The patch covered by this binder lies where a helix of the target meets a neighbouring stretch of strand. A methionine and several leucines give it a nonpolar middle, while glutamates, arginines and exposed backbone groups ring the edge. The target is a DUF5615 family PIN-like protein from a Flavobacteriales bacterium, and the sequence used may be just one domain of it.

Target sequence: MSFLIDHNLSPRLVDHLGDRYPGTVHTRDLGFERSPDMEVWRHAAAQGHHILTKDTDFEQLSMLHGAPPKVVWLRVGNASTQAVITLLDRHQQEIADLLEDEERSLLALSY

The binder was a helical miniprotein of 84 residues.

Starting binder sequence: SRRAREEILELIRRVARRYRNYIEDLRRNGNGNEEYIEYIKRRLFRLIRDYVRRQMRYRYRGFFDEDEIEYFLRLLERIFEEIN

In silico complex, binder last:
Amino acid sequence: MSFLIDHNLSPRLVDHLGDRYPGTVHTRDLGFERSPDMEVWRHAAAQGHHILTKDTDFEQLSMLHGAPPKVVWLRVGNASTQAVITLLDRHQQEIADLLEDEERSLLALSY
Amino acid sequence: SRRAREEILELIRRVARRYRNYIEDLRRNGNGNEEYIEYIKRRLFRLIRDYVRRQMRYRYRGFFDEDEIEYFLRLLERIFEEIN
């Protein structure tokens, strides 16, 4: 399983997440940076990606439609890329638990 | 129709389960205080209520009158009020 990293997060996260989640991509890599959120959502579901985002629109889509895709929603504001990396590393087990739990669709992370 | 009613009840049950699981996760992970969790609960309930209303009016056009829509929206509200 891999992540689709939303346009509001750095493409540098592809390298960080790609080691643990081979096939991780950024919306820039797919030409989707300006695409409607529903198009990004459908693509992620079809390709077996989970979504990493700061955008409340994907939290809302997750609540209404459920997985797939699963959503990791970062409540971090204008965090640096390094701060995001640190947050993801701190919560590695919570992310793994989300991905393994067929009853869960959405995980919110904050400092 | 009976089938349309069953589909709306299933929709309500599925979104209620996702909402409950998410709110429980927020508390378990210490992701916000109770004031924030109540804000999230209100925001998500409004989203879900508006979504259910639109499904009944448009996806199921012709199957529900406004009294039935109000009945199901009140049922939704009661179910969500039971979620802590």

All structures here were computed, and each outcome reflects a prediction about the interface, with no affinity measured.

In the starting model, the binder's first helix ran R18, N21, Y22 and D25 along the target, and the following loop presented N31. The second helix contributed Y36, R43, L44, L47, I48 and Y51, mostly facing the target helix that carries M63 and L64. Each variant was built on the best design so far, called the baseline, and compared with it. Substitutions always refer to the binder.

The first variant was L26→P + N29→T, and predicted affinity decreased sharply. Both positions lie in the first helix, where L26 had only grazed the target's A108 and N29 had brushed E94 and L107. The variant could not be placed on the target with confidence. With so little direct contact at stake, damage to the helix is a plausible cause: proline lacks the backbone NH that a helix needs, and threonine is a mediocre helix former too. Their separate effects are unknown.

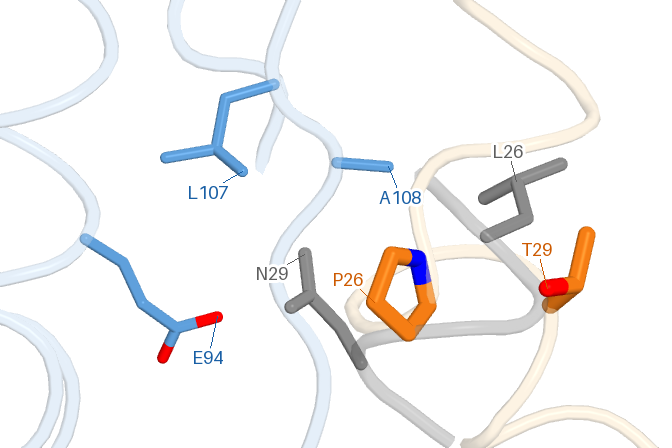
L26→P + N29→T laid onto the baseline's pose near target E94, L107 and A108, with old side chains in gray, new ones in orange and target residues in blue. In every panel, a dashed line is a polar contact in that particular model; the text counts only contacts that most of the models share.

Y22→V + I48→W also brought a large decrease in predicted affinity. The ring of Y22 had rested against the target's M63, L106 and A108, while I48 met M63 from the second helix. No reliable binding arrangement emerged for the variant. Valine has much less reach than tyrosine and tryptophan is far bulkier than isoleucine, so the pair may have left a gap on one side of the methionine and crowded the other.

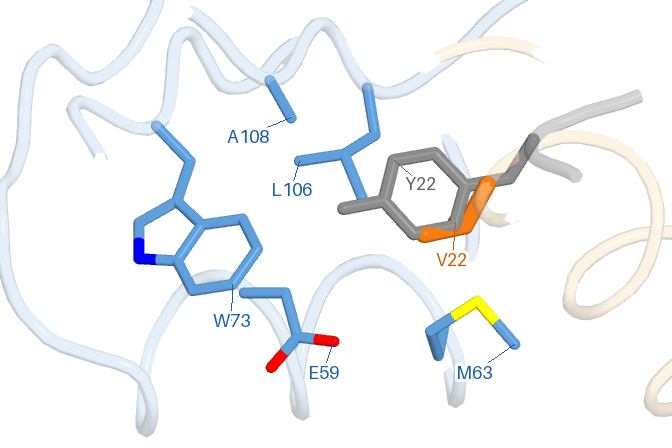
Y22→V among target residues E59, M63, W73, L106 and A108.

With R18→L + Y51→K, predicted affinity fell steeply. R18, in the first helix, had donated hydrogen bonds to the backbone of the target's M63 and L64 and lain against H65 and G66. Y51, in the second helix, had covered L64 and H65. The variant's position on the target was uncertain. Leucine's side chain cannot donate hydrogen bonds and lysine offers no broad ring to cover a leucine, so either loss could have mattered.

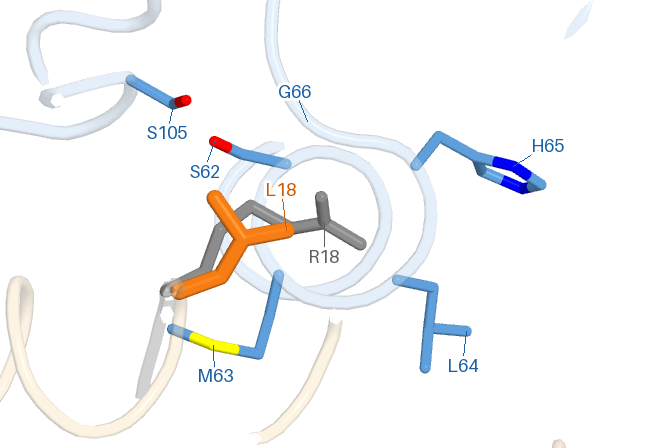
R18→L laid onto the baseline's pose, beside target S62 through G66 and S105.

Next came V15→L + Y22→T, which decreased predicted affinity. In the first helix, L15 made firmer contact with the target's L64 than valine had. T22 still touched M63 and L106 but no longer reached A108. Other contacts shifted as well: binder R18 gained contact with M63, L26 met R75, and N29 bonded to the A108 backbone, while N21 and N31 lost their bonds to the target backbone. A smaller residue at 22 may have let the helix settle differently, although L15 could share the responsibility.

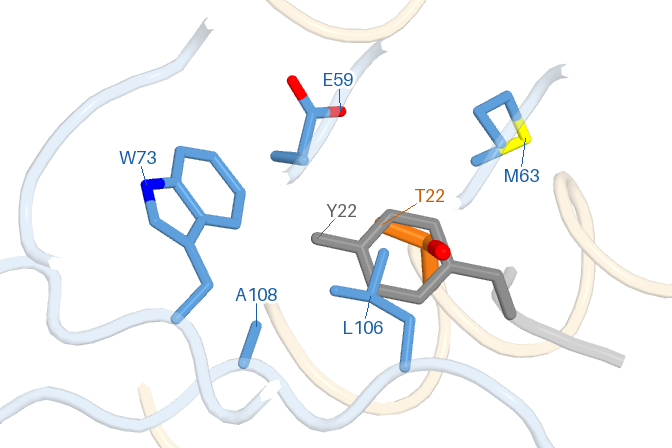
Y22→T with target E59, M63, W73, L106 and A108 around it.

R18→V, on its own, produced a large drop in predicted affinity. The model offered no trustworthy complex once the arginine's bonds to the target's M63 and L64 backbone were unavailable. These residues sit near the end of a target helix, where carbonyl oxygens typically lack partners within the helix. A long, positively charged hydrogen-bond donor suits such a spot, and a short nonpolar valine presumably cannot stand in for it.

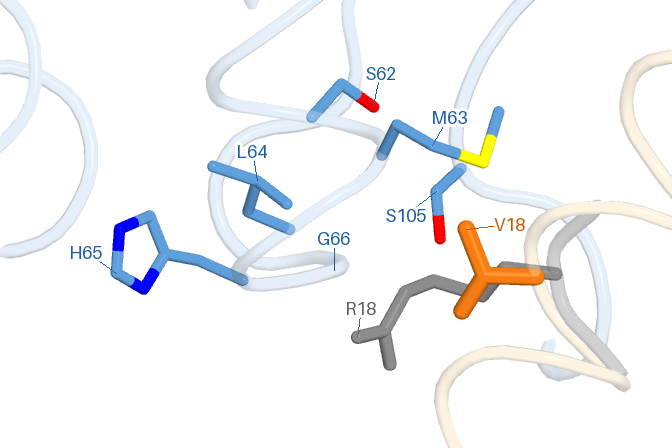
R18→V superimposed on the baseline's pose, with target M63, L64, H65, G66, S62 and S105.

For I40→V + E68→D, predicted affinity increased. Position 40 is in the binder's second helix and 68 in its third, and neither made a consistent contact with the target before or after. Each substitution shortens a side chain by one carbon while keeping its character. The contacts do not explain the gain, and neither substitution can be credited alone. Both were carried forward into the new baseline, whose model also showed hydrogen bonds from binder Y22 to target E59 and from binder N29 to target E94.

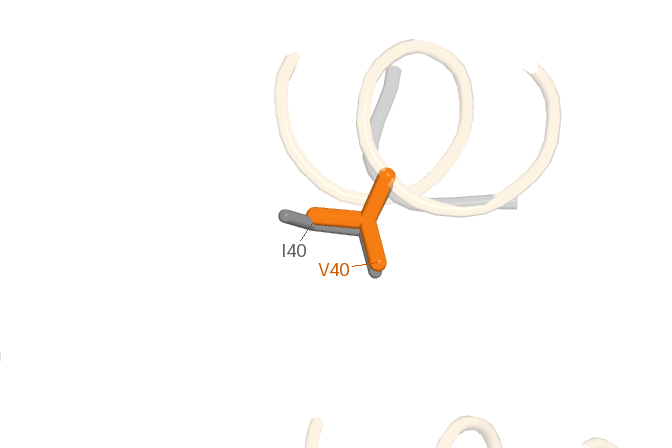
I40→V in close-up, with no target residue near enough to be drawn.

N21→D lowered predicted affinity relative to that baseline. The asparagine, in the first helix, had formed a hydrogen bond with the backbone of the target's E103, whereas aspartate made no lasting contact. The two side chains are almost the same shape, but aspartate gives up the amide NH₂ that can donate to a carbonyl. It also brings a negative charge toward a glutamate, which probably added to the cost.

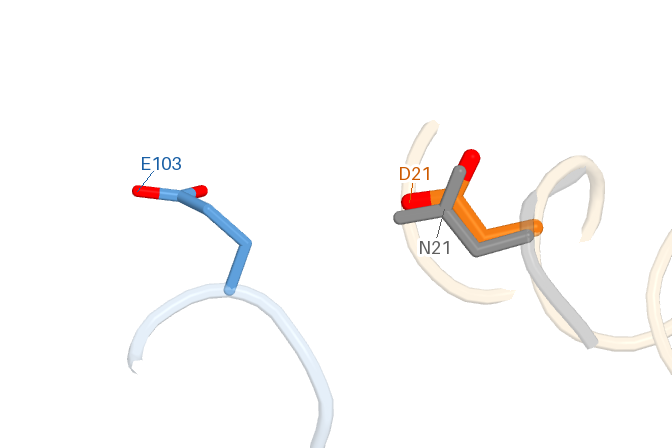
N21→D next to target E103.

The pair N29→M + G32→R led to a decrease in predicted affinity. M29 lay against the target's L107 instead of bonding to E94. In the loop, G32 had been in faint contact with target R75, and R32 found no regular partner. Binder N31, between the two substitutions, lost its hydrogen bonds to R75, S110 and the A108 backbone. Glycine permits backbone shapes that other residues resist, so replacing it may have disturbed the loop, though the methionine's part was not separated out.

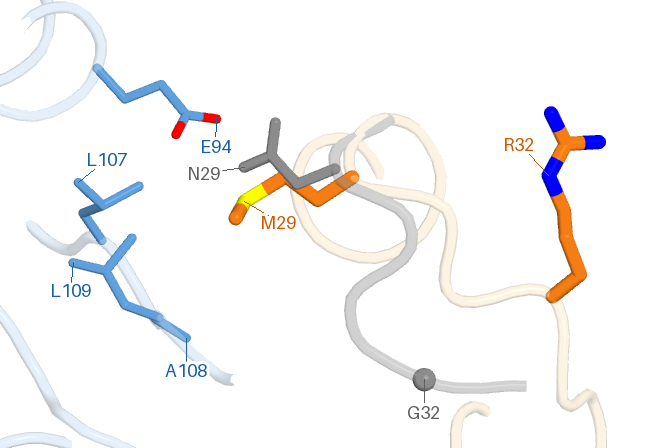
N29→M + G32→R with target E94, L107, A108 and L109.

When N31→D + M56→L was tried, predicted affinity went down. N31 had tied the loop to the target's R75, S110 and A108 backbone through hydrogen bonds. D31 replaced these with a salt bridge to R75, and the Y22–E59 and N29–E94 bonds between binder and target also disappeared. Position 56, in the second helix, stayed away from the target as either residue. The likelier explanation is that an amide able to both donate and accept serves this site better than a carboxylate, but an indirect effect of L56 remains possible.

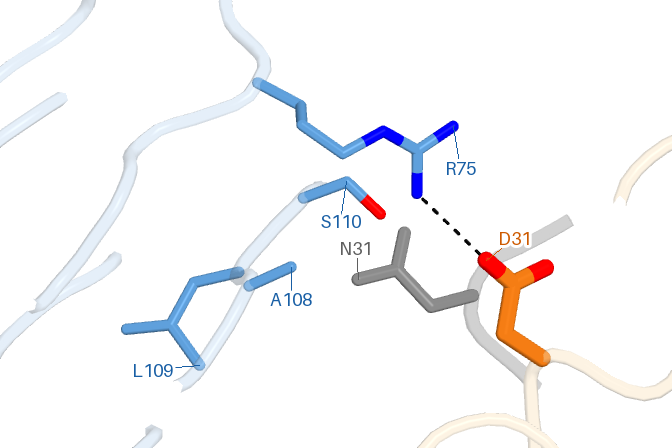
N31→D beside target R75, A108, L109 and S110.

Y22→H + Y51→L cut predicted affinity heavily. Y22 had bonded to the target's E59 while covering M63, L106 and A108, and Y51 had rested on L64 and H65. Without these tyrosines, no dependable placement was found. Histidine is a smaller, more polar ring and leucine has no ring at all, so both may have covered the nonpolar middle less well.

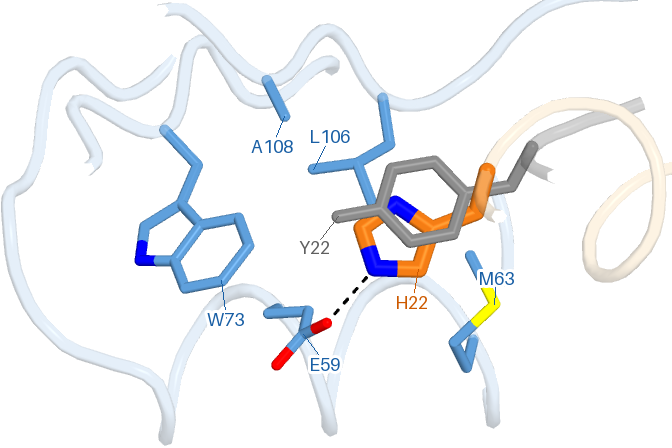
Y22→H in its setting of target E59, M63, W73, L106 and A108.

D25→N decreased predicted affinity as well. This first-helix aspartate had formed a salt bridge with the target's R104, and asparagine kept a hydrogen bond to the same residue. Since the size and the partner were preserved, the loss most likely came from removing the charge. Position 25 thus preferred the acid, while position 21, one helical turn away and facing different chemistry, preferred the amide.

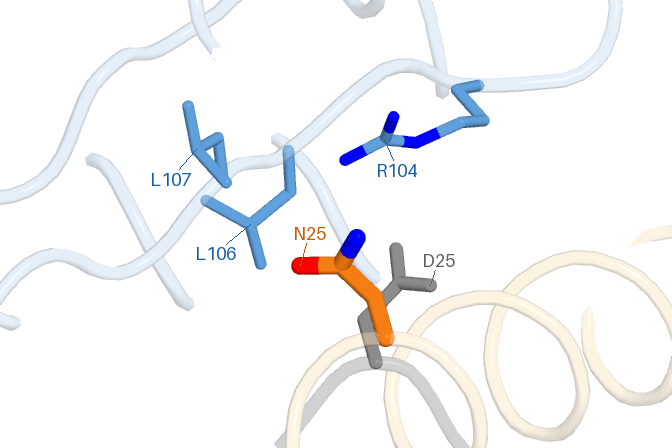
D25→N near target R104, L106 and L107.

After G32→E, predicted affinity decreased. The glutamate formed a salt bridge with the target's R75, which glycine had only skimmed. However, binder N31 lost hydrogen bonds to R75 and the A108 backbone, and N29 lost its bond to E94. Both charges had now disrupted N31's contacts when placed at 32, suggesting that the loop depends on glycine's flexibility or small size.

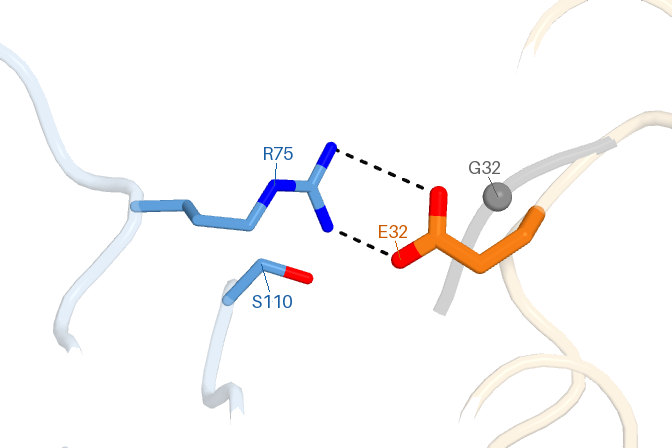
G32→E alongside target R75 and S110.

R18→I caused a steep decline in predicted affinity. The arginine had bonded to the target's M63 and L64 backbone and lain against M63, H65 and G66, while the variant had no convincing position on the target. Isoleucine is larger than valine but equally unable to donate from its side chain, which again points to the lost hydrogen bonds.

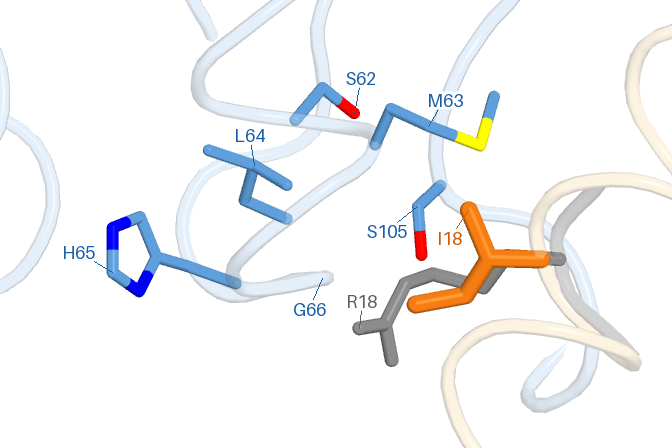
R18→I laid onto the baseline's pose, by target S62 through G66 and S105.

With R17→N + L26→F, predicted affinity was essentially unchanged. Both first-helix residues had been marginal to the interface. N17 now bonded to the target's E103, and F26 rested against R75 and A108, but binder N29 lost its bond to E94. Gains and losses may have cancelled, and the baseline was kept.

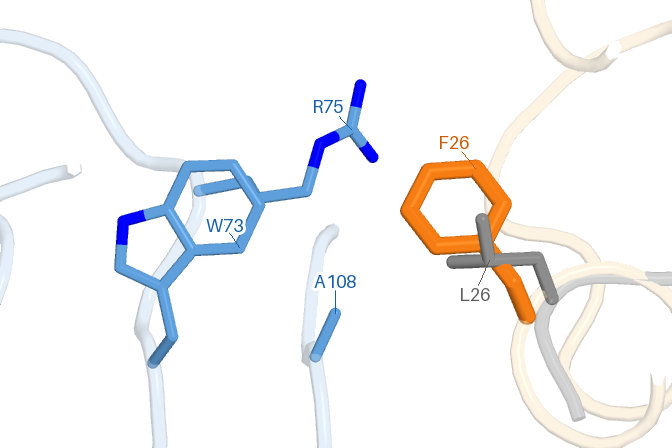
L26→F with target W73, R75 and A108.

N29→L increased predicted affinity and joined the baseline. The asparagine's hydrogen bond to target E94 gave way to leucine lying against that same residue. A glutamate has a nonpolar stem as well as a charged tip, and an exposed hydrogen bond may be worth little when water competes for it. Leucine also favors a helix more than asparagine does, so it may have steadied the end of the first helix.

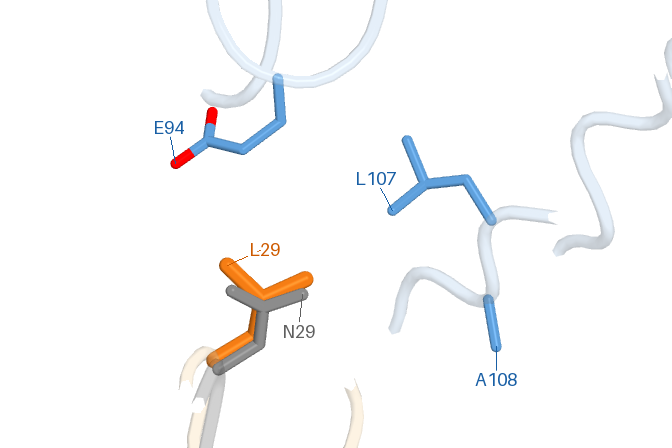
N29→L beside target E94, L107 and A108.

For L44→Y, predicted affinity decreased greatly. L44 had met the target's M63 from the second helix. Tyrosine kept that contact and both touched and bonded to E59, while binder R18 gained contact with H65. But binder Y22 lost its hold on E59, and L29 came away from E94. The larger ring probably crowded the middle of the interface and competed with Y22 for the glutamate.

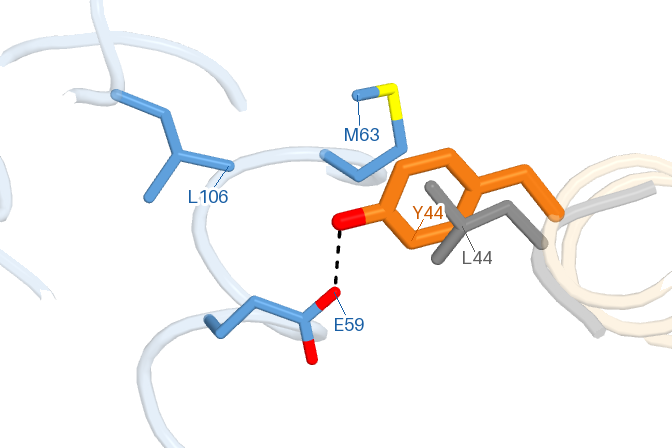
Y44 replacing L44 near target E59, M63 and L106.

The best design overall combined N29→L + I40→V + E68→D. Its predicted affinity was far higher than the starting binder's, and its interface was modelled with confidence.

Final binder sequence: SRRAREEILELIRRVARRYRNYIEDLRRLGNGNEEYIEYVKRRLFRLIRDYVRRQMRYRYRGFFDEDDIEYFLRLLERIFEEIN

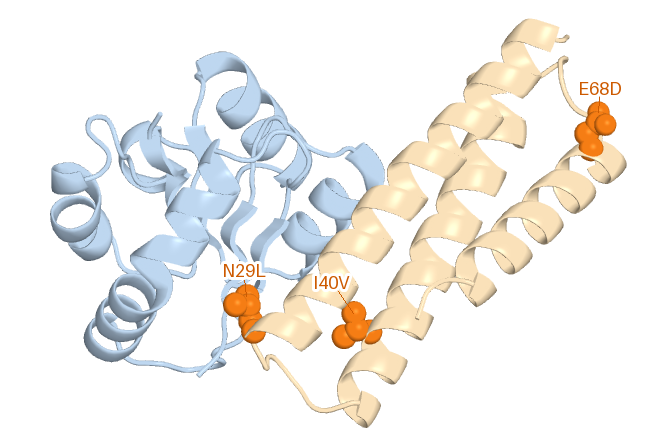
The final complex, with the target in pale blue, the binder in pale orange and side chains that differ from the start as orange spheres.

Against this target, the predictions favor a binder that surrounds M63 and L64 with well-fitted side chains: tyrosines at 22 and 51, leucines at 44 and 47, and isoleucine at 48. The evidence for 22, 48 and 51 came only from paired substitutions, and 47 was never varied. Arginine at 18, bonding to the target's backbone, was especially hard to replace.

Around the rim, the models favor an amide at binder position 21 for the E103 backbone, an acid at 25 for R104, and leucine at 29 against E94. In the loop, they favor N31 for R75, A108 and S110, with glycine at 32. Binder Y36 and R43 also engaged target R75 and E59, though neither was tested. The predictions argue against nonpolar residues at 18, extra bulk at 44, probably proline within the first helix, and new salt bridges that come at the expense of the loop's hydrogen bonds.